Q: An arginine on a strand of the target, the bacterial 14.7 kDa ribonuclease H-like protein, faces an aspartate of an antibody Fv. What surrounds that pair?

The target sequence is: MTLTIHIDGAARGNPGPAAFAAVFLQDGQLLLEEKQFVGKTTNNVAEYLALLHALRRAAQMGARRLHIFSDSELLVRQMTGVYQVRDPKLRQLYEQAQELVRQFEEVRLTHVPRKQNRQADKLCNQALDEAERLGLTDHHPS

The starting Fv is: VH: EVQLVESGGGLVQPGGSLRLSCAASGFIFSSYDMVWVRQAPGKGLEWVAFIWYDGSKKYYADTMKGRFTISRDNSKNTLYLQMNSLRAEDTAVYYCTRFHFVQPEKQVWGQGTLVTVSS VL: DIQMTQSPSSLSASVGDRVTITCSASSSIANVYWYQQKPGKSPKPWIYRTNNLFSGVPSRFSGSGSGTDFTLTISSLQPEDFATYYCQHISDTSFTFGQGTKVEIK

Backbone model:
């Protein structure tokens, strides 16, 4: 089983309310769309949380080969070994992602411009909008 | 079994042309980027060219630009190196390698094909 | 282009010796790769992303470094370790090798 996956992570503020999304396709056919509010964190952490979720879900679906698209150049360059991962929080997530990658025959990760990642971006914004409407992004008065 | 088999090497005169092939088997060829590396007799390894898994991007060592063209035919599981205007310094064993940036532990090398440029 | 310079160009050592080979980049890079090559053979991938051993590589080998300076270390040299070792920088556009280090057994 081979899956194409588009991922996105976003935060409103850096750090700020954050969400991720993943869109799963097989042979051009939509199989699954997921989005999740994750609380307060940074854009880069949200991008890694998207990747971790996509890898875990793909494993549960029985996929052996993945092609993952991301509009985060940092994520792609770190996962391909072109950039170092110096931030301790990102390093932890990076190491978890690398461990998950070993479960597959192949995982390709490709950077795309945001305009080629619109559905995942839309799902992220929907998750953030819903969290705001439900009051999950509110800070309690002191 | 994953295999890369280079062919097309041989003796060629200076100024001549040669096309090397690298036949891939035992894996999904279109899932891997491909690299040509050469080694002149008694010398070190020298990168020649690199091509993306889908053929959409190609990169060359500065010393190779303008004379060598890397290409691939994913329907035939074959990597190519077109070498033109050959010089004596192009004499080398030419290796093809498969590479994957996310999973570099899957790197594999062929056995090489010898190109000799001599009058 | 990044230049990769290895030191020493050659060395002789005895079985059981600790051997260190250095690889210096002309500017800061994220990682290096290492290769072992024996005469008449294709190069063998040895270490990827600075400190990860390829499958089948003995644990007496290790890699380390950051920035511009990287090392390959053999903790206790064995007769089968006679070879030439190459470092390599891999970026999204280039695959530059060092000039190699020849290791000879006394």
């Amino acid at each position: 089983m081979t899956l194409t996956i588009h991922i996105d992570g976003a935060a409103r503020g850096n750090p700020g309310p954050a969400a991720f999304a993943a869109v799963f396709l097989q042979d051009g056919q939509l199989l699954l769309e997921e989005k999740q509010f994750v609380g307060k964190t940074t854009n880069n952490v949200a991008e890694y949380l998207a990747l971790l979720h996509a890898l875990r879900r793909a494993a549960q679906m029985g996929a052996r080969r993945l092609h993952i698209f991301s509009d985060s150049e940092l994520l792609v360059r770190q996962m391909t070994g072109v950039y170092q991962v110096r931030d301790p929080k990102l390093r932890q997530l990076y190491e978890q992602a690398q461990e998950l990658v070993r479960q597959f025959e192949e995982v390709r990760l490709t950077h795309v411009p945001r305009k080629q990642n619109r559905q995942a971006d839309k799902l992220c914004n929907q998750a953030l909008d819903e969290a705001e409407r439900l009051g999950l992004t509110d800070h309690h008065p002191s | 079994e994953v295999q890369l088999v280079e062919s097309g090497g041989g003796l060629v005169q200076p100024g001549g042309s040669l096309r090397l092939s690298c036949a891939a088997s035992g894996f999904i060829f279109s899932s891997y980027d491909m690299v040509w590396v050469r080694q002149a007799p008694g010398k070190g390894l020298e990168w020649v060219a690199f091509i993306w898994y889908d053929g959409s991007k190609k990169y060359y060592a500065d010393t190779m630009k303008g004379r060598f063209t890397i290409s691939r035919d994913n329907s035939k599981n074959t990597l190519y190196l077109q070498m033109n205007s050959l010089r004596a310094e192009d004499t080398a064993v030419y290796y093809c390698t498969r590479f994957h940036f996310v999973q570099p532990e899957k790197q594999v090398w062929g056995q090489g094909t010898l190109v000799t440029v001599s009058s | 282009d990044i230049q990769m310079t290895q030191s020493p160009s050659s060395l002789s050592a005895s079985v059981g010796d600790r051997v260190t080979i250095t690889c210096s980049a002309s500017s800061s890079i994220a990682n290096v790769y290492w290769y072992q090559q024996k005469p008449g053979k294709s190069p063998k991938p040895w270490i990827y992303r600075t400190n990860n051993l390829f499958s089948g590589v003995p644990s007496r080998f290790s890699g380390s470094g950051s920035g511009t300076d990287f090392t390959l270390t053999i903790s206790s040299l064995q007769p089968e370790d006679f070879a030439t070792y190459y470092c390599q920088h891999i970026s999204d556009t280039s695959f530059t090798f060092g000039q190699g280090t020849k290791v000879e057994i006394k």

A: That is target R108, salt-bridged to heavy D33. The heavy chain covers the nearby strands, while the light chain meets a helix and loop spanning target R77 to Q84. Binder residues are always marked heavy or light here, and the rest belong to the target. Numbering is sequential along each chain. All structures and binding changes are computed, with no measurement to confirm them.

Q: Which way does binding move with heavy Y53L/F101L?

A: Sharply downward in the prediction, so the start is retained. In CDR-H2, heavy Y53 lies against H67 and R108, whereas leucine keeps only R108. Heavy L101 in CDR-H3 still meets T80, but heavy V102 loses V101. Despite new hydrogen bonds elsewhere, removing either ring may be costly.

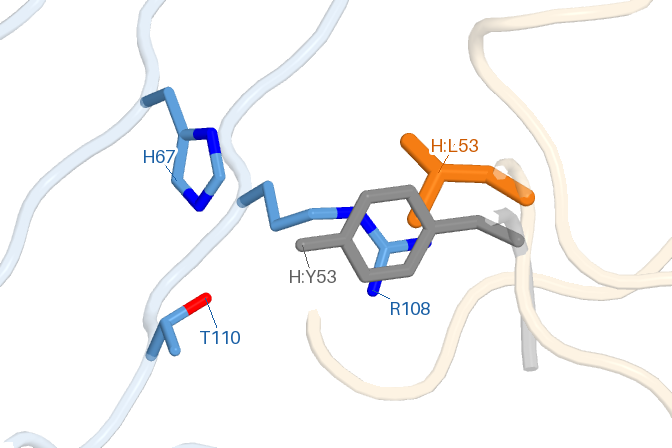
Heavy Y53L is shown near H67, R108 and T110, with the old side chain gray, the new one orange and target residues blue. Dashes in these pictures mark polar contacts in a single prediction; some don't hold up in repeat predictions, and the text doesn't count them.

Q: Does binding drop with heavy E105W?

A: No, it is predicted to climb, making this the best design so far. The CDR-H3 glutamate has no lasting contact, while tryptophan rests on helical V101 and R102, plausibly burying nonpolar surface. Hydrogen bonds also appear from heavy Q103 to the F104 backbone, light Y48 to R102 and light R49 to Q98, though heavy Y53 loses H67.

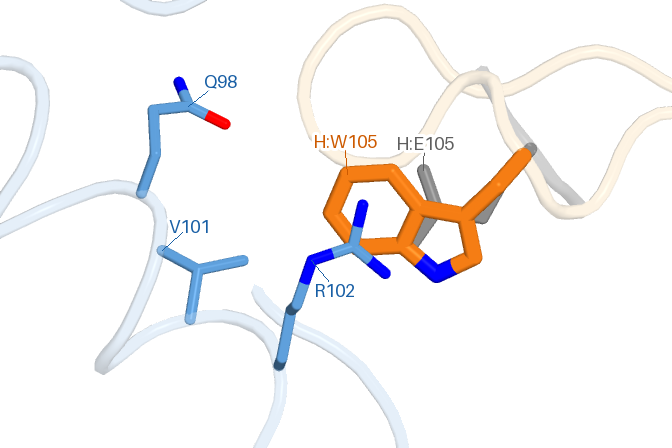
Heavy E105W is shown with Q98, V101 and R102.

Q: Is heavy Y53F/light N31Q an upgrade or a downgrade?

A: Neither; it is a predicted sideways move and is not kept. Phenylalanine covers R108 as tyrosine does. In CDR-L1, glutamine replaces a hydrogen bond to the G81 backbone with simple packing.

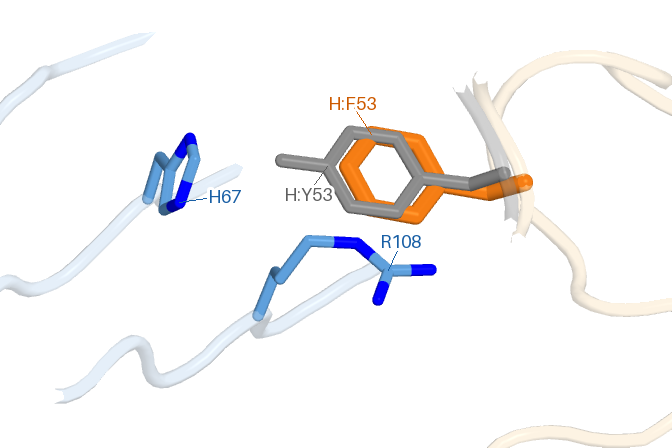
Heavy Y53F is shown with H67 and R108.

Q: How does heavy H100W affect the bound state?

A: The modelled complex is greatly destabilised, and the edit is discarded. This CDR-H3 position keeps its E106 contact and its bond to the V107 backbone, and now also presses on V107 and R108. The contacts do not explain the loss, though the larger ring may crowd the strand.

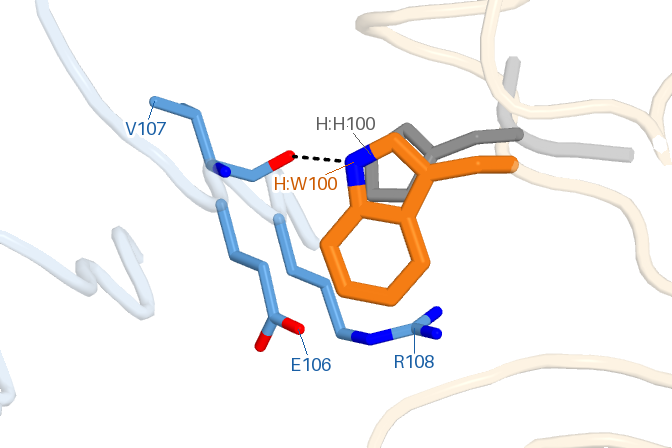
Heavy H100W is shown with E106, V107 and R108.

Q: True or false: heavy S31A boosts affinity.

A: False; predicted affinity stays level, and serine remains. In CDR-H1, alanine trades a hydrogen bond to R65 for contact with E106, while its backbone still bonds to R108.

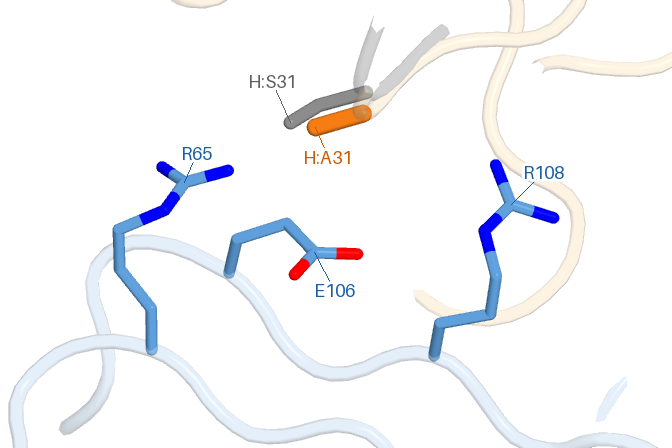
Heavy S31A is shown with R65, E106 and R108.

Q: In which direction does heavy H100N/light R49G take binding?

A: Upward, by prediction, giving a new best design so far. Asparagine keeps the V107 backbone bond without leaning on E106, and heavy Y53 regains H67. Glycine in CDR-L2 gives up arginine's contact with G81 and its hydrogen bonds to Y94, Q98 and the M79 backbone. These contacts hardly explain a gain, and neither edit can be credited alone.

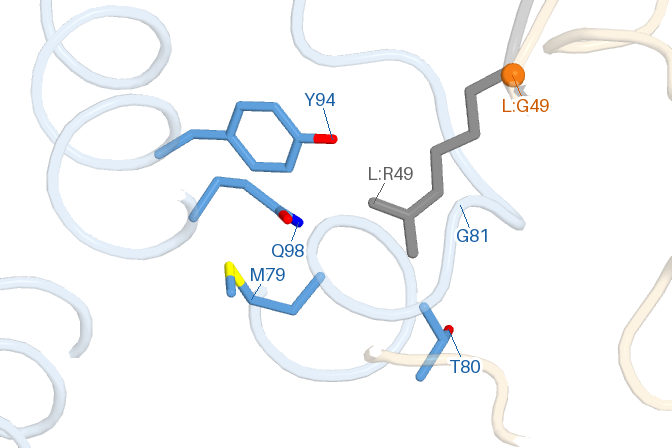
Light R49G is shown with M79, G81, Y94 and Q98.

Q: Does binding fall with heavy S31G/light D92E?

A: No, it is expected to hold steady, and neither edit is adopted. Glycine loses serine's bond to E106 but keeps the backbone bond to R108. In CDR-L3, glutamate preserves the salt bridge to R77 and also reaches V82.

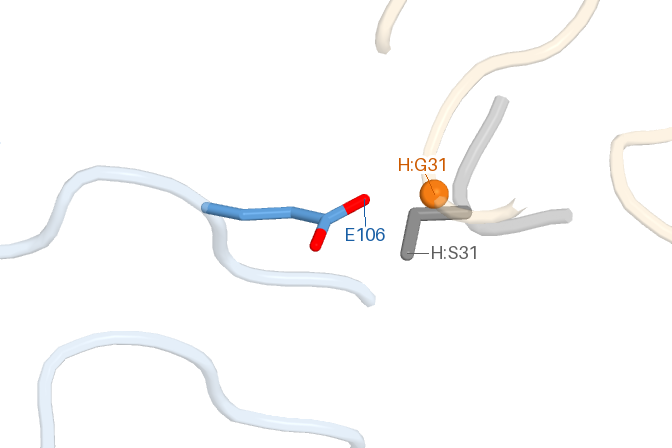
Heavy S31G is shown with E106.

Q: Is heavy Y53F alone a step up or down?

A: Neither, in the prediction, so tyrosine stays. Both rings lie against H67 and R108, suggesting that the hydroxyl contributes little.

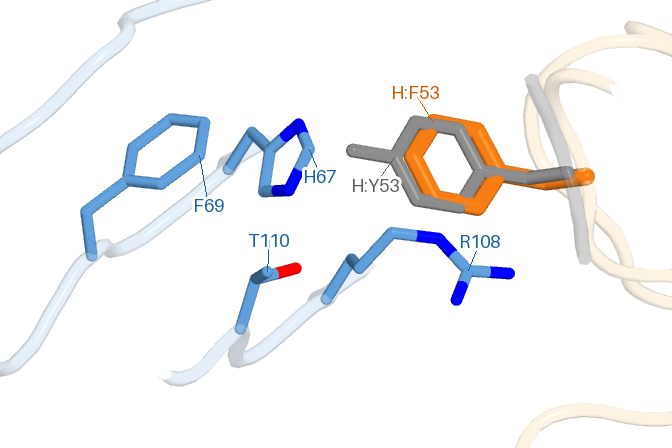
Heavy Y53F is shown with H67, F69, R108 and T110.

Q: What does heavy F99Y/N100H/W105E do to the bound state?

A: It strongly destabilises the computed complex and is set aside. In CDR-H3, heavy F99 only grazes R108, and tyrosine finds no stable partner. Histidine regains E106, but glutamate abandons V101 and R102. The pose shifts, and light Y48 loses R102. Removing tryptophan plausibly contributes, though the edits are not separated.

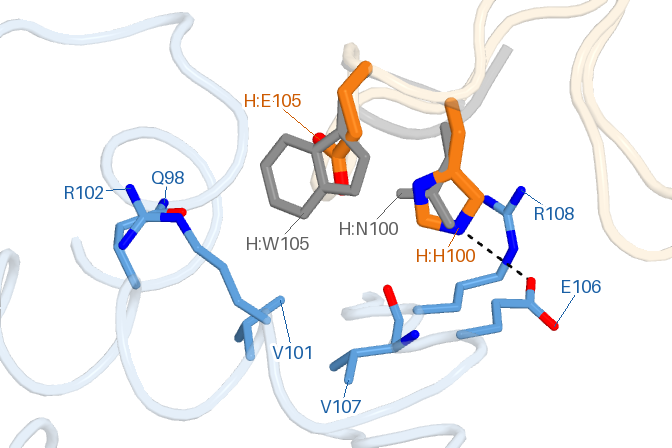
Heavy N100H/W105E is shown with V101, R102, E106 and V107.

Q: True or false: heavy S31G/heavy Y53F/light G49R raises affinity.

A: True, predicted affinity goes up, and this becomes the best design so far. Arginine recovers M79, G81, Y94 and Q98. Glycine drops the E106 bond but holds R108 through its backbone, and phenylalanine keeps H67 and R108. The restored network is a plausible explanation, but no variant isolates it.

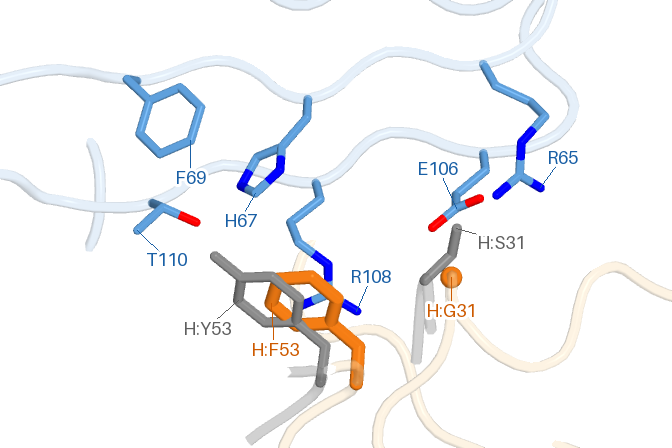
Heavy S31G/Y53F is shown with R65, H67, E106 and R108.

Q: Which way does binding go with heavy I28V/heavy F53S/light R49H?

A: Downward in the prediction, so none is kept. Valine in CDR-H1 still touches R65. Serine replaces the ring's packing with a hydrogen bond to R108, while heavy G31 and heavy D33 both lose that arginine. Histidine keeps only G81. Either chain could account for the decline.

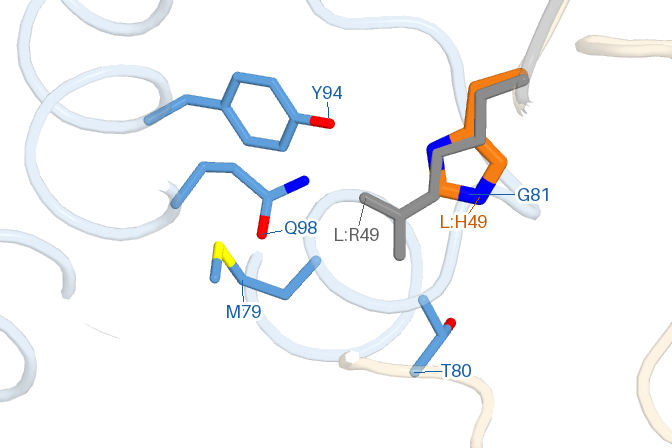
Light R49H is shown with M79, G81, Y94 and Q98.

Q: Does binding drop with heavy D33S/F53L?

A: Yes, it is predicted to drop, and the variant is rejected. Serine in CDR-H1 cannot form the salt bridge to R108, leucine loses H67, and heavy G31 loses its backbone bond. The hold on R108 probably loosens.

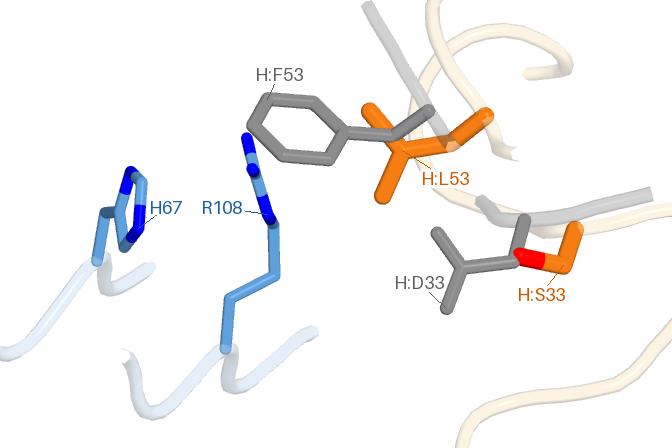
Heavy D33S/F53L is shown with H67 and R108.

Q: Is light R49E an upgrade or a downgrade?

A: A predicted downgrade, so arginine stays. Glutamate merely brushes T80, G81 and Y94, making none of arginine's hydrogen bonds, and light A30 loses Q84. It is shorter and cannot donate to a backbone carbonyl, which may make it a poor fit.

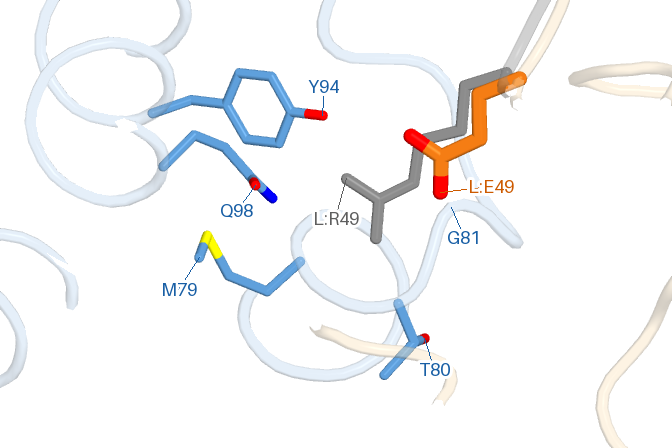
Light R49E is shown with M79, T80, G81, Y94 and Q98.

Q: How does the bound state respond to heavy I28T?

A: Its modelled stability is about the same, and isoleucine remains. Packing against R65 gives way to a hydrogen bond with it, apparently an even exchange.

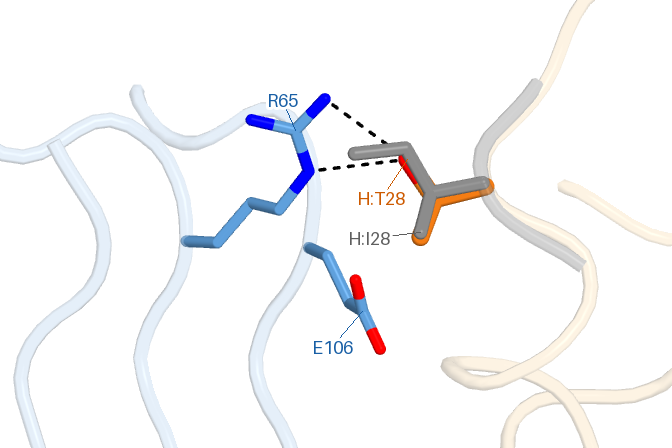
Heavy I28T is shown with R65 and E106.

Q: True or false: heavy G31D/light N31D improves affinity.

A: False; computed affinity goes down, and both are left out. Heavy D31 keeps the R108 bond and gains a salt bridge to R65, but sits close to the negative E106. Light D31 loses the G81 backbone bond. Repulsion, the lost bond or both may outweigh the new bridge.

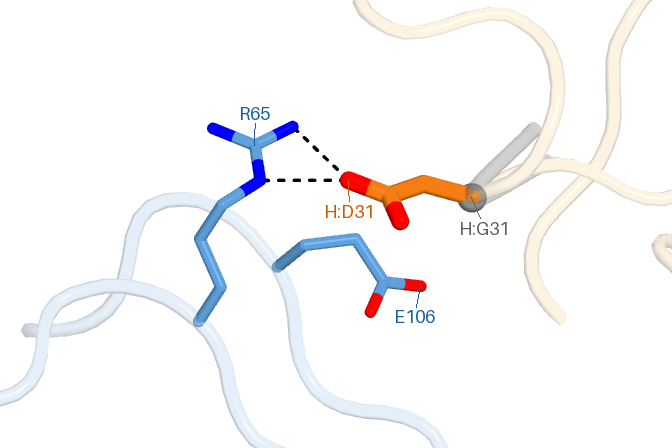
Heavy G31D is shown with R65 and E106.

Q: Where does heavy F53L/light R49Y send binding?

A: Downward, as modelled, so it is not carried forward. Leucine keeps R108 but loses H67, and heavy G31 loses its R108 bond. Tyrosine bonds to the M79 backbone and covers T80 and G81, but lacks the bonds to Y94 and Q98. Either edit may be responsible.

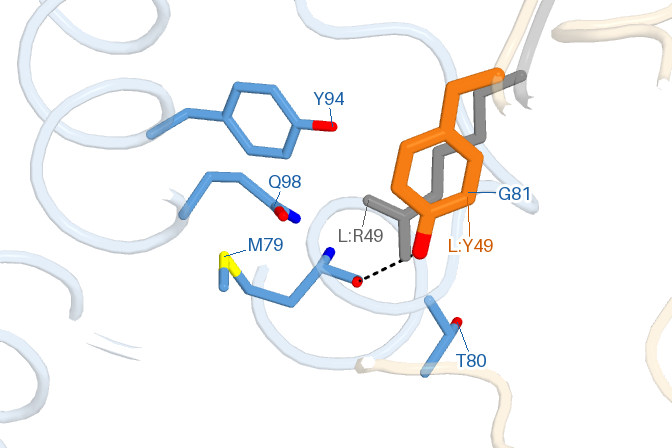
Light R49Y is shown with M79, T80, G81, Y94 and Q98.

Q: Does binding weaken with light Y48S?

A: No, it holds steady in the prediction, and tyrosine is retained. This framework position loses its hydrogen bond to R102, which therefore seems dispensable.

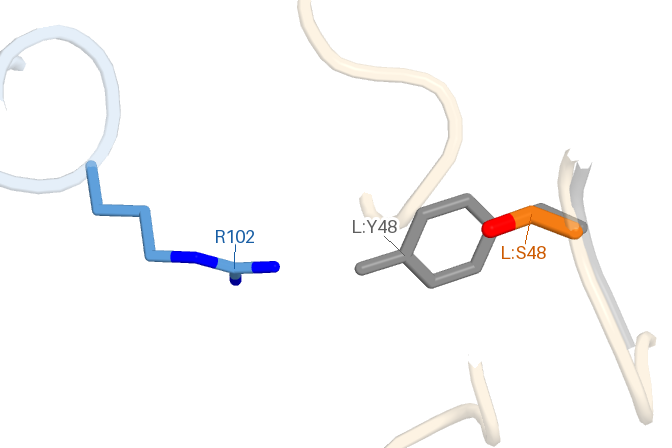
Light Y48S is shown with R102.

Q: Which design is best overall?

A: The one carrying heavy S31G/Y53F/H100N/E105W with the original light chain. It is predicted to bind far better than the start, with a confidently modelled interface.

Its sequence is: VH: EVQLVESGGGLVQPGGSLRLSCAASGFIFSGYDMVWVRQAPGKGLEWVAFIWFDGSKKYYADTMKGRFTISRDNSKNTLYLQMNSLRAEDTAVYYCTRFNFVQPWKQVWGQGTLVTVSS VL: DIQMTQSPSSLSASVGDRVTITCSASSSIANVYWYQQKPGKSPKPWIYRTNNLFSGVPSRFSGSGSGTDFTLTISSLQPEDFATYYCQHISDTSFTFGQGTKVEIK

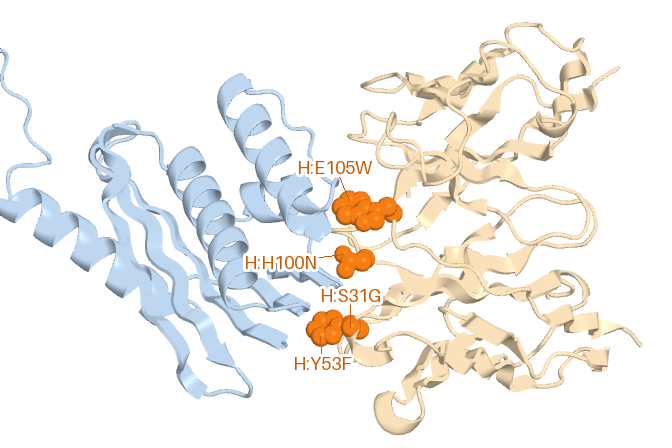
The final complex shows the target in pale blue and the binder in pale orange, with side chains that differ from the start as orange spheres.

Q: What does this target want from a binder?

A: The predictions most directly favor a large aromatic, heavy W105, over V101 and R102. Along the strand, they favor a compact polar residue, heavy N100, bonding to the V107 backbone. Around R108 they point to acidic heavy D33 and an aromatic ring at heavy 53, with or without a hydroxyl. Light R49 suits M79, Y94 and Q98 as a long hydrogen-bond donor, although one improved variant lacks it. Several of these preferences rest on combined edits.

The predictions tolerate small residues at heavy 31, threonine at heavy 28, serine at light 48 and either acid at light 92. They disfavor tryptophan at heavy 100 and glutamate at light 49, along with variants that remove the heavy 53 ring or put aspartate at position 31 of both chains.